Editing a nanobody against a Caulobacter DUF3297 family protein

The target was a DUF3297 family protein from an unclassified Caulobacter.

Target sequence: MSDTPPDRLSVDPKSPFHDEAVLARGVGVRFKGEEKTNVEEYCVSEGWVRLAVGKKVDRNGNALTVKLQGPVEPYFEDIQQA

Starting nanobody, numbered sequentially: QVQLQESGGGLVQAGGSLRLSCAASGGALSDYNMGWFRQAPGKEREFVAASGRSGGRTYYADSVRGRFTISRDNAKNTVYLEMNSLKPEDTAVYYCAATRYLSTRNVSEDYFYFWGQGTQVTVSS

Predicted starting complex, target first:
């Protein structure tokens, strides 16, 4: 089994891409080669991330996000990076 | 939609201990990265401790490392801050906060969405 996060992952408990066991490990994301720590969802195969925009939340309590296109490399935070 | 309520603050002598509690309603704590922050009068709010969701990593500000411990009881939907070896400079209003980012590493207050009302901790010399 690969020790790589899934192709798509969301923090939203109502999303079909929410995975409690995966999220519990902490998932870091490099986007266009840069570390991004405000990612709420990504998709590797489609090449995008959703980044939080400031402190505002919508009426459901979710952060307002922007979707940015580009190469996505997720990794588990509980594994030491080289 | 999650609401946070702190309790357990009070007056304590230097060298003493306190345990703060943060009870959550309207959402399960297992879905959130949790943090404790504090603000002394006339100062900016500062990071104290953070706990990644369920089984996640913990992080501490250098000023409290080794003295404070963050922990969770998901069955009670509550996060705790155990404070030992308290110093007068620990005097502040302590806030519980929550966020849902994928990463657990970012502990800046700008990344926390939901906040409690705060509980006062006063450490006398």
């Amino acid at each position: 089994m690969s020790d790589t996060p899934p192709d798509r992952l969301s923090v939203d408990p109502k999303s079909p891409f929410h995975d409690e066991a995966v999220l519990a490990r902490g998932v870091g994301v490099r986007f266009k080669g840069e570390e991004k720590t405000n990612v709420e969802e990504y998709c590797v195969s489609e090449g995008w991330v959703r980044l939080a925009v400031g402190k505002k939340v919508d009426r459901n309590g979710n952060a307002l996000t922007v979707k940015l296109q580009g190469p996505v490399e997720p990794y588990f935070e509980d594994i030491q990076q080289a | 939609q999650v609401q946070l309520q702190e309790s357990g603050g009070g007056l304590v002598q230097a060298g003493g201990s306190l345990r703060l509690s943060c009870a959550a309603s309207g959402g399960a704590l297992s879905d959130y990265n949790m943090g404790w922050f504090r603000q002394a009068p006339g100062k900016e709010r500062e990071f104290v401790a953070a706990s990644g969701r369920s089984g996640g990593r913990t992080y501490y500000a250098d000023s409290v490392r080794g003295r404070f411990t963050i922990s969770r009881d998901n069955a009670k939907n509550t996060v705790y801050l155990e404070m030992n070896s308290l110093k007068p400079e620990d005097t502040a209003v302590y806030y519980c906060a929550a966020t849902r980012y994928l990463s657990t590493r970012n502990v800046s207050e700008d990344y926390f969405y939901f906040w409690g009302q705060g509980t006062q901790v006063t450490v006398s010399s």

Every structure and binding effect described here was predicted by computation, not measured.

1. The first candidate changed the binder's Asp31 to Glu in CDR1, where the aspartate only grazed the target's Pro13 and His18. Carrying this edit, the binder was probably stronger than the starting design. Glu31 rested against Pro13, presumably helped by its extra reach, and this became the running best.

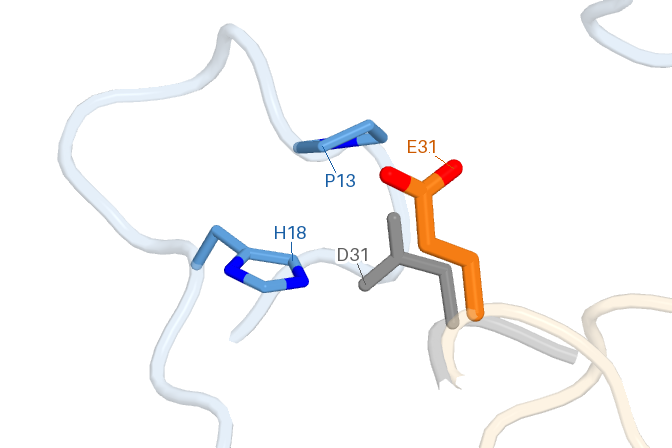
Asp31 to Glu near the target's Pro13 and His18, with the old side chain gray, the new one orange and target residues blue. Only one of the repeated predictions is pictured each time, with dashes for its possible hydrogen bonds; the description keeps to bonds found in a majority of the models.

2. Tyr101 to Arg replaced a CDR3 ring lying against the target's Asn38, Glu40 and Ala52. The binder was predicted to hold on more loosely than the running best. Arginine kept Asn38 and formed a salt bridge with Glu40 but lost Ala52, suggesting that charge could not replace a broad, flat ring. Tyr101 stayed.

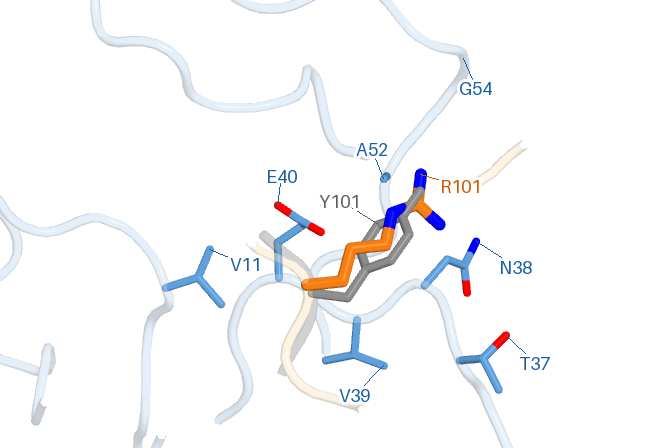
Tyr101 to Arg near the target's Asn38, Glu40 and Ala52.

3. Glu109 to Asp shortened a CDR3 residue with no lasting target contact in the running best. For predicted binding, the edit was detrimental, and it was dropped. Asp109 made no lasting contact either, but the binder's Ser103 and Asn106 lost interactions with the target's Thr37, so the effect may have been indirect.

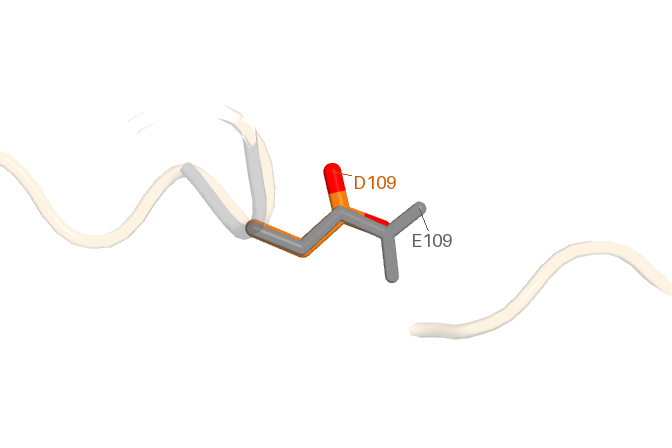
Glu109 to Asp, with no target residue close enough to draw.

4. Ser103 to His altered a residue that paired backbones with the target's Val27, touched Thr37 and hydrogen-bonded to Glu77. The computed effect on binding was unfavorable. Histidine bonded to the target's Glu35 and Glu77, but the Val27 pairing disappeared. The larger ring probably displaced the loop, and serine was retained.

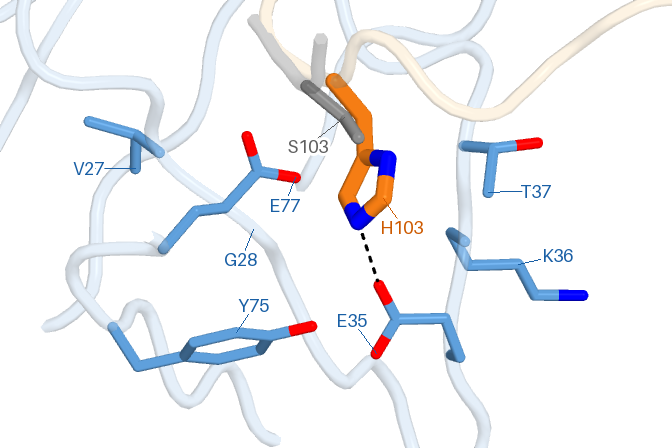
Ser103 to His near the target's Val27, Glu35, Thr37 and Glu77.

5. Phe112 to Asp put a charge at a CDR3 position without a consistent target contact. This candidate was probably no different a binder from the running best. Asp112 touched the target's Gly54, while other binder contacts with the target's Thr37 faded, perhaps offsetting the gain. It was not kept.

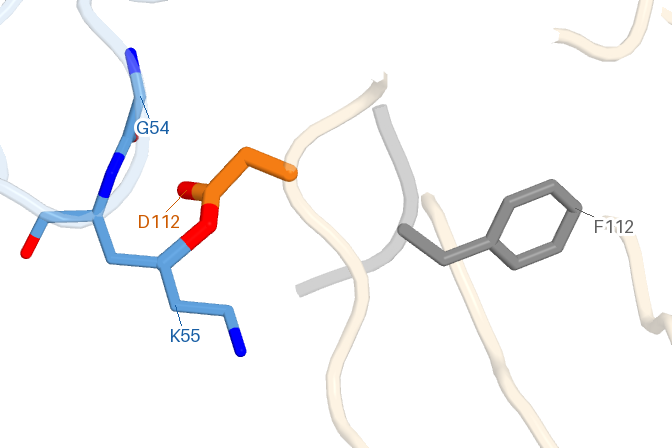
Phe112 to Asp near the target's Gly54 and Lys55.

6. Phe114 to Leu removed a ring that leaned on the target's Val57. The binder was expected to hold on about as tightly as the running best. Leucine lost that contact, which therefore seemed to contribute little. Phe114 remained.

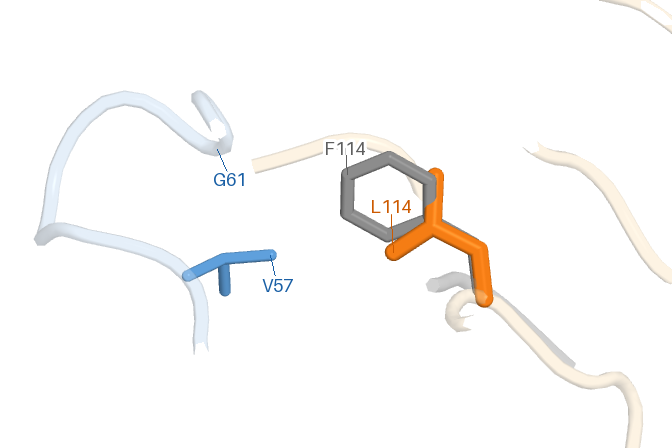
Phe114 to Leu near the target's Val57 and Gly61.

7. Gly56 to Arg in CDR2 came with Asn106 to Ile in CDR3. The glycine had no persistent contact, while the asparagine touched and hydrogen-bonded to the target's Thr37. For predicted binding, the pair was beneficial and became the running best. Arg56 brushed the target's Ala24 and Arg25, and Ile106 only skimmed Thr37. The binder's Leu102 gained the target's Ser10 and Glu41, and its Tyr111 gained Thr37. CDR3 may have settled more snugly, though neither edit could be credited alone.

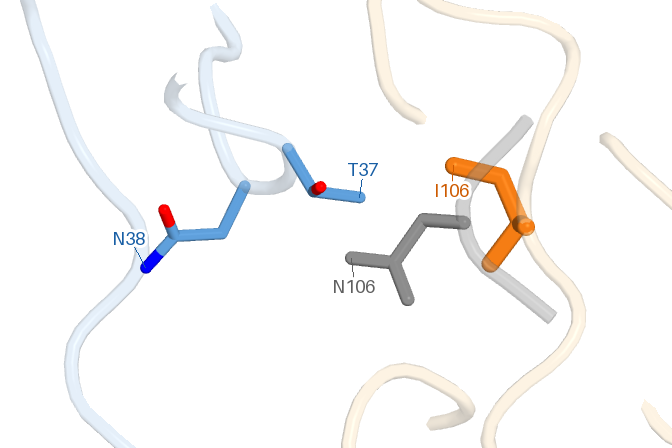
Asn106 to Ile near the target's Thr37 and Asn38.

8. Tyr101 to Arg was tried on this new background, where the ring still covered the target's Asn38, Glu40 and Ala52. The prediction was strongly unfavorable, and the edit was discarded. Arginine again bridged to Glu40 and lost Ala52, while the binder's Leu102 lost its backbone bond to the target's Val39. The tyrosine apparently helped position its neighbor.

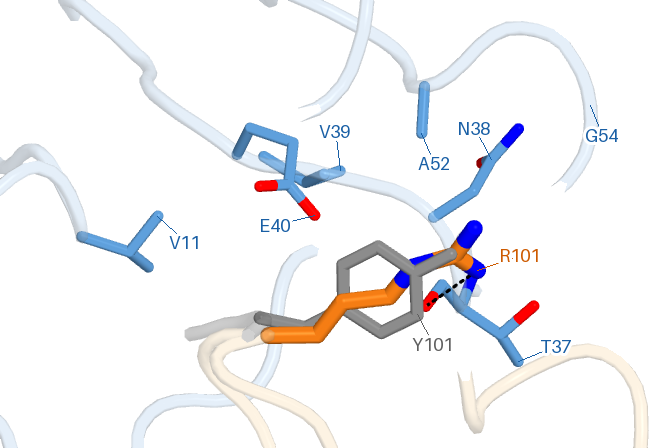
Tyr101 to Arg beside the target's Asn38, Val39, Glu40 and Ala52.

9. Thr104 to Glu was paired with Phe112 to Glu. The threonine hydrogen-bonded to the target's Glu77 through both backbone and side chain, while the phenylalanine had no regular partner. The candidate probably bound no differently from the running best and was set aside. Glu104 kept the backbone bond and touched the target's Gly26, but brought negative charge near Glu77. Glu112 met the target's Lys55 and bonded to the Lys56 backbone. Gains and losses may have canceled.

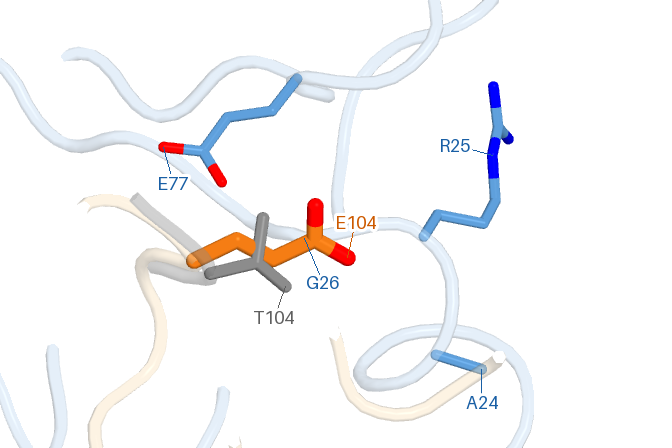
Thr104 to Glu near the target's Gly26 and Glu77.

10. Glu31 to Phe and Arg100 to Gly replaced residues resting on the target's Pro13 and Val11, respectively. The binder was predicted to hold on far more loosely, and both edits were dropped. Phe31 covered Pro13 and His18, but Gly100 hardly reached Val11. Lost packing and a floppier CDR3 could explain the result, although the edits were not separated.

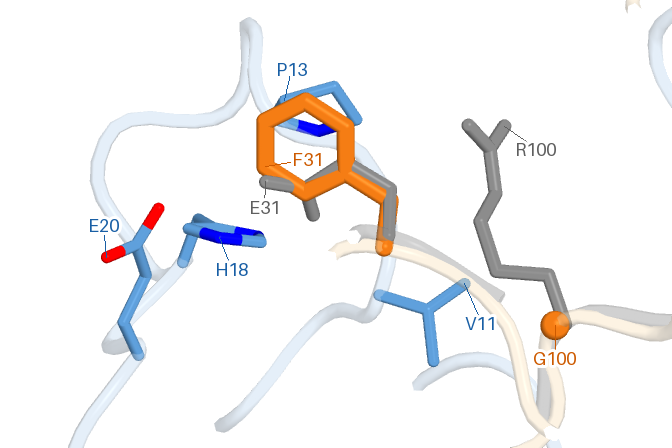
Glu31 to Phe and Arg100 to Gly near the target's Val11, Pro13 and His18.

11. Tyr111 to Arg exchanged a CDR3 ring touching the target's Thr37 and Asn38. For modelled binding, the edit was neutral. Arg111 retained Asn38, while the binder's Ile106 settled against Thr37, possibly compensating. The running best kept its tyrosine.

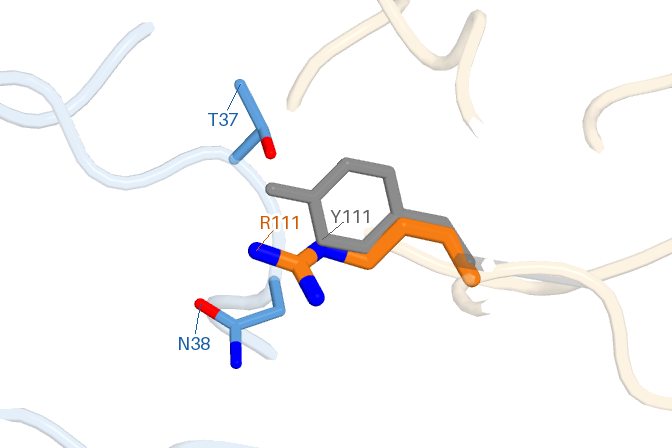
Tyr111 to Arg near the target's Thr37 and Asn38.

12. Leu102 to Phe enlarged a residue nestled among the target's Leu9, Ser10, Val11, Val27, Val39, Glu40, Glu41 and Tyr42, with backbone bonds to Val27 and Val39. The computed verdict was strongly unfavorable. Phenylalanine additionally reached the target's Leu23 and Val29 but lost Glu41 and the Val39 backbone bond. The ring was probably too bulky to let the backbone seat properly, and leucine stayed.

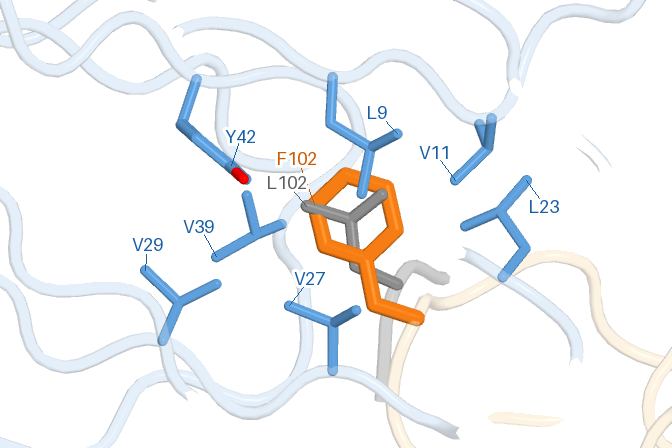
Leu102 to Phe among the target's Leu9, Val11, Leu23, Val27, Val29, Val39 and Tyr42.

13. Leu102 to Tyr changed the same residue in that largely hydrophobic pocket. Carrying it, the binder was probably far weaker than the running best. No reliable binding arrangement emerged, so its contacts were unknown, but the result fitted a pocket too tight for aromatic rings. The edit was discarded.

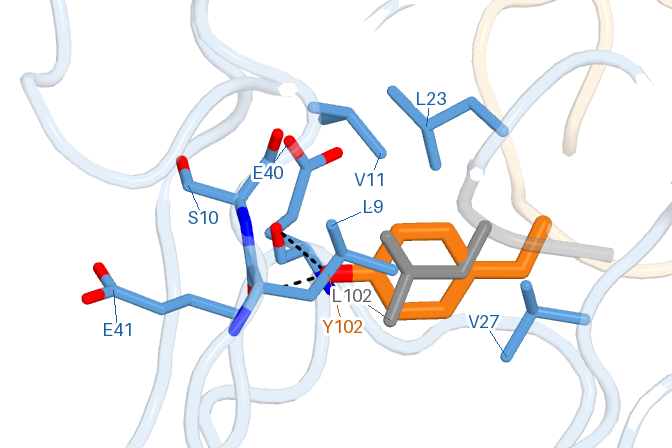
Leu102 to Tyr near the target's Leu9, Val11, Leu23 and Val27.

14. Arg100 to Tyr replaced the side chain lying along the target's Val11. The binder was expected to hold on more loosely than the running best. Tyrosine instead met the target's Glu40 and bonded to the Ala63 backbone, while the binder's Glu31 left the target's Pro13 and approached the like-charged Glu20. As with glycine here, losing the Val11 packing may have mattered. Arg100 stayed.

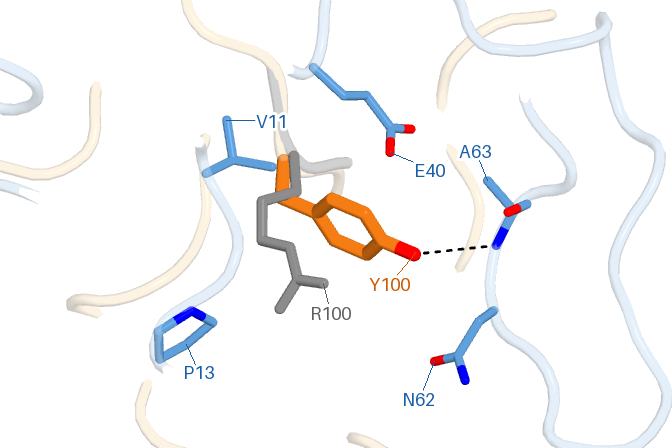
Arg100 to Tyr near the target's Val11, Glu40 and Ala63.

15. Phe112 to Tyr added a hydroxyl to a ring that had no sustained target contact. For predicted binding, the edit was beneficial, making this the running best. Tyr112 had no sustained contact either, so the contacts did not explain the gain.

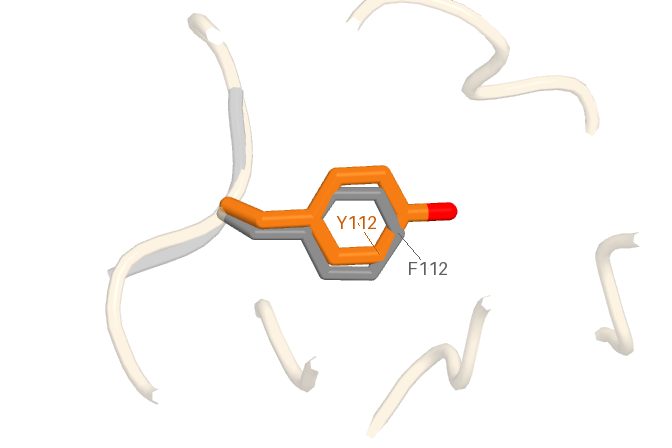
Phe112 to Tyr, with no target residue close enough to draw.

16. Glu31 to Asp accompanied Tyr101 to Arg. The glutamate had touched the target's Pro13, and the tyrosine its Asn38, Glu40 and Ala52. The predicted effect was strongly unfavorable, and neither was kept. Asp31 only grazed Pro13, Arg101 held just Asn38, and the binder's Leu102 and Ser103 lost their backbone pairing with the target's Val27. Earlier candidates suggested that both edits could have contributed.

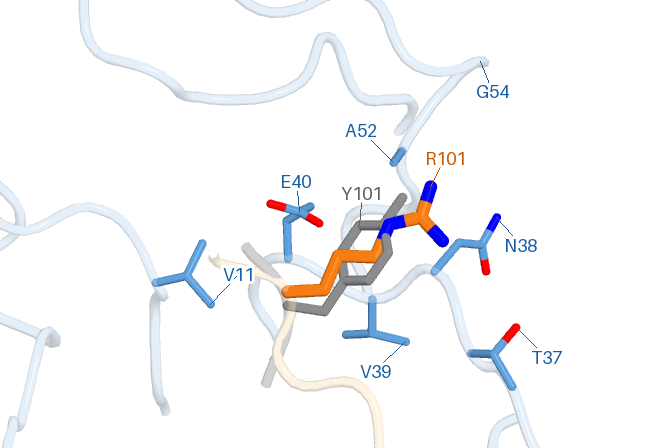
Tyr101 to Arg near the target's Asn38, Glu40 and Ala52.

17. Thr104 to Asn changed a residue that now touched the target's Gly26 while bonding to Glu77. This binder was probably weaker than the running best. Asparagine gained a bond to the target's Ala24 backbone but lost the side-chain bond to Glu77. The binder's Arg56 also lost a salt bridge with the target's Asp78. Since Glu104 had given up the same Glu77 bond in a neutral pair, that loss might not have been the whole explanation. Threonine remained.

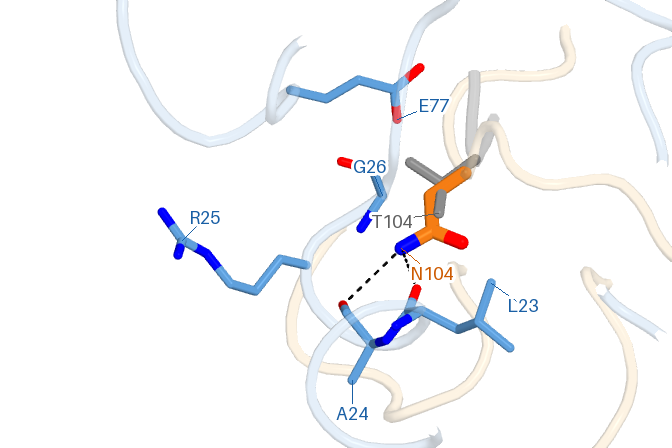
Thr104 to Asn near the target's Ala24, Gly26 and Glu77.

18. Tyr101 to Arg was made alone on the current running best, removing the ring from the target's Asn38, Glu40 and Ala52. The binder was predicted to hold on far more loosely, and the edit was dropped. Arginine bridged to Glu40 and bonded to the target's Gly54 backbone, but lost Ala52, while the binder's Leu102 lost its backbone bond to the target's Val27. New polar contacts again seemed a poor trade for the ring.

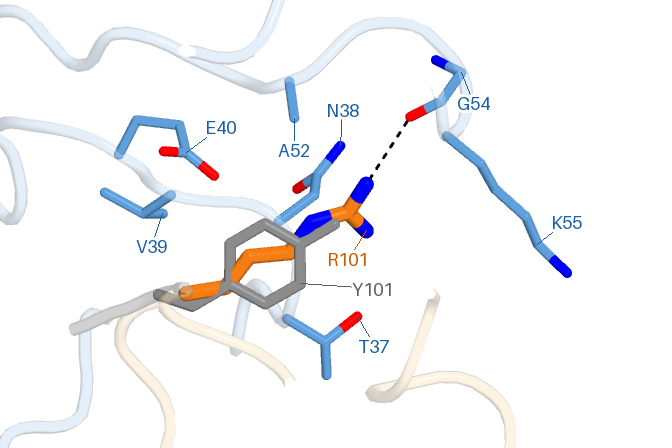
Tyr101 to Arg near the target's Asn38, Glu40, Ala52 and Gly54.

The overall best was candidate 15, carrying Asp31 to Glu, Gly56 to Arg, Asn106 to Ile and Phe112 to Tyr. It was predicted to bind far better than the starting design, with moderate confidence in the modelled interface.

Final nanobody: QVQLQESGGGLVQAGGSLRLSCAASGGALSEYNMGWFRQAPGKEREFVAASGRSGRRTYYADSVRGRFTISRDNAKNTVYLEMNSLKPEDTAVYYCAATRYLSTRIVSEDYYYFWGQGTQVTVSS

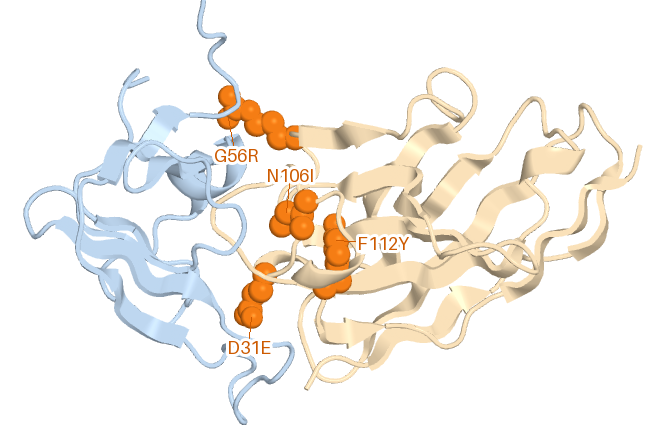
The final complex, with the target pale blue, the binder pale orange and side chains that differ from the start as orange spheres.

For this target, the predictions favored an interface carried by binder positions 100 to 104. They preferred arginine at 100 along the target's Val11, tyrosine at 101 across its Asn38, Glu40 and Ala52, and leucine at 102 in its hydrophobic pocket. Small hydroxyl side chains suited 103 and 104, bonding to the target's Glu77 while the binder's backbone paired with the target's Val27 and Val39.

Around that core, they favored Glu31, Tyr112, and Arg56 together with Ile106, while binder positions 111 and 114 tolerated the edits tried. They disfavored arginine at 101, aromatic rings at 102, histidine at 103, asparagine at 104, tyrosine at 100 and aspartate at 109. Above all, they argued against gaining side-chain contacts at the expense of the backbone pairing.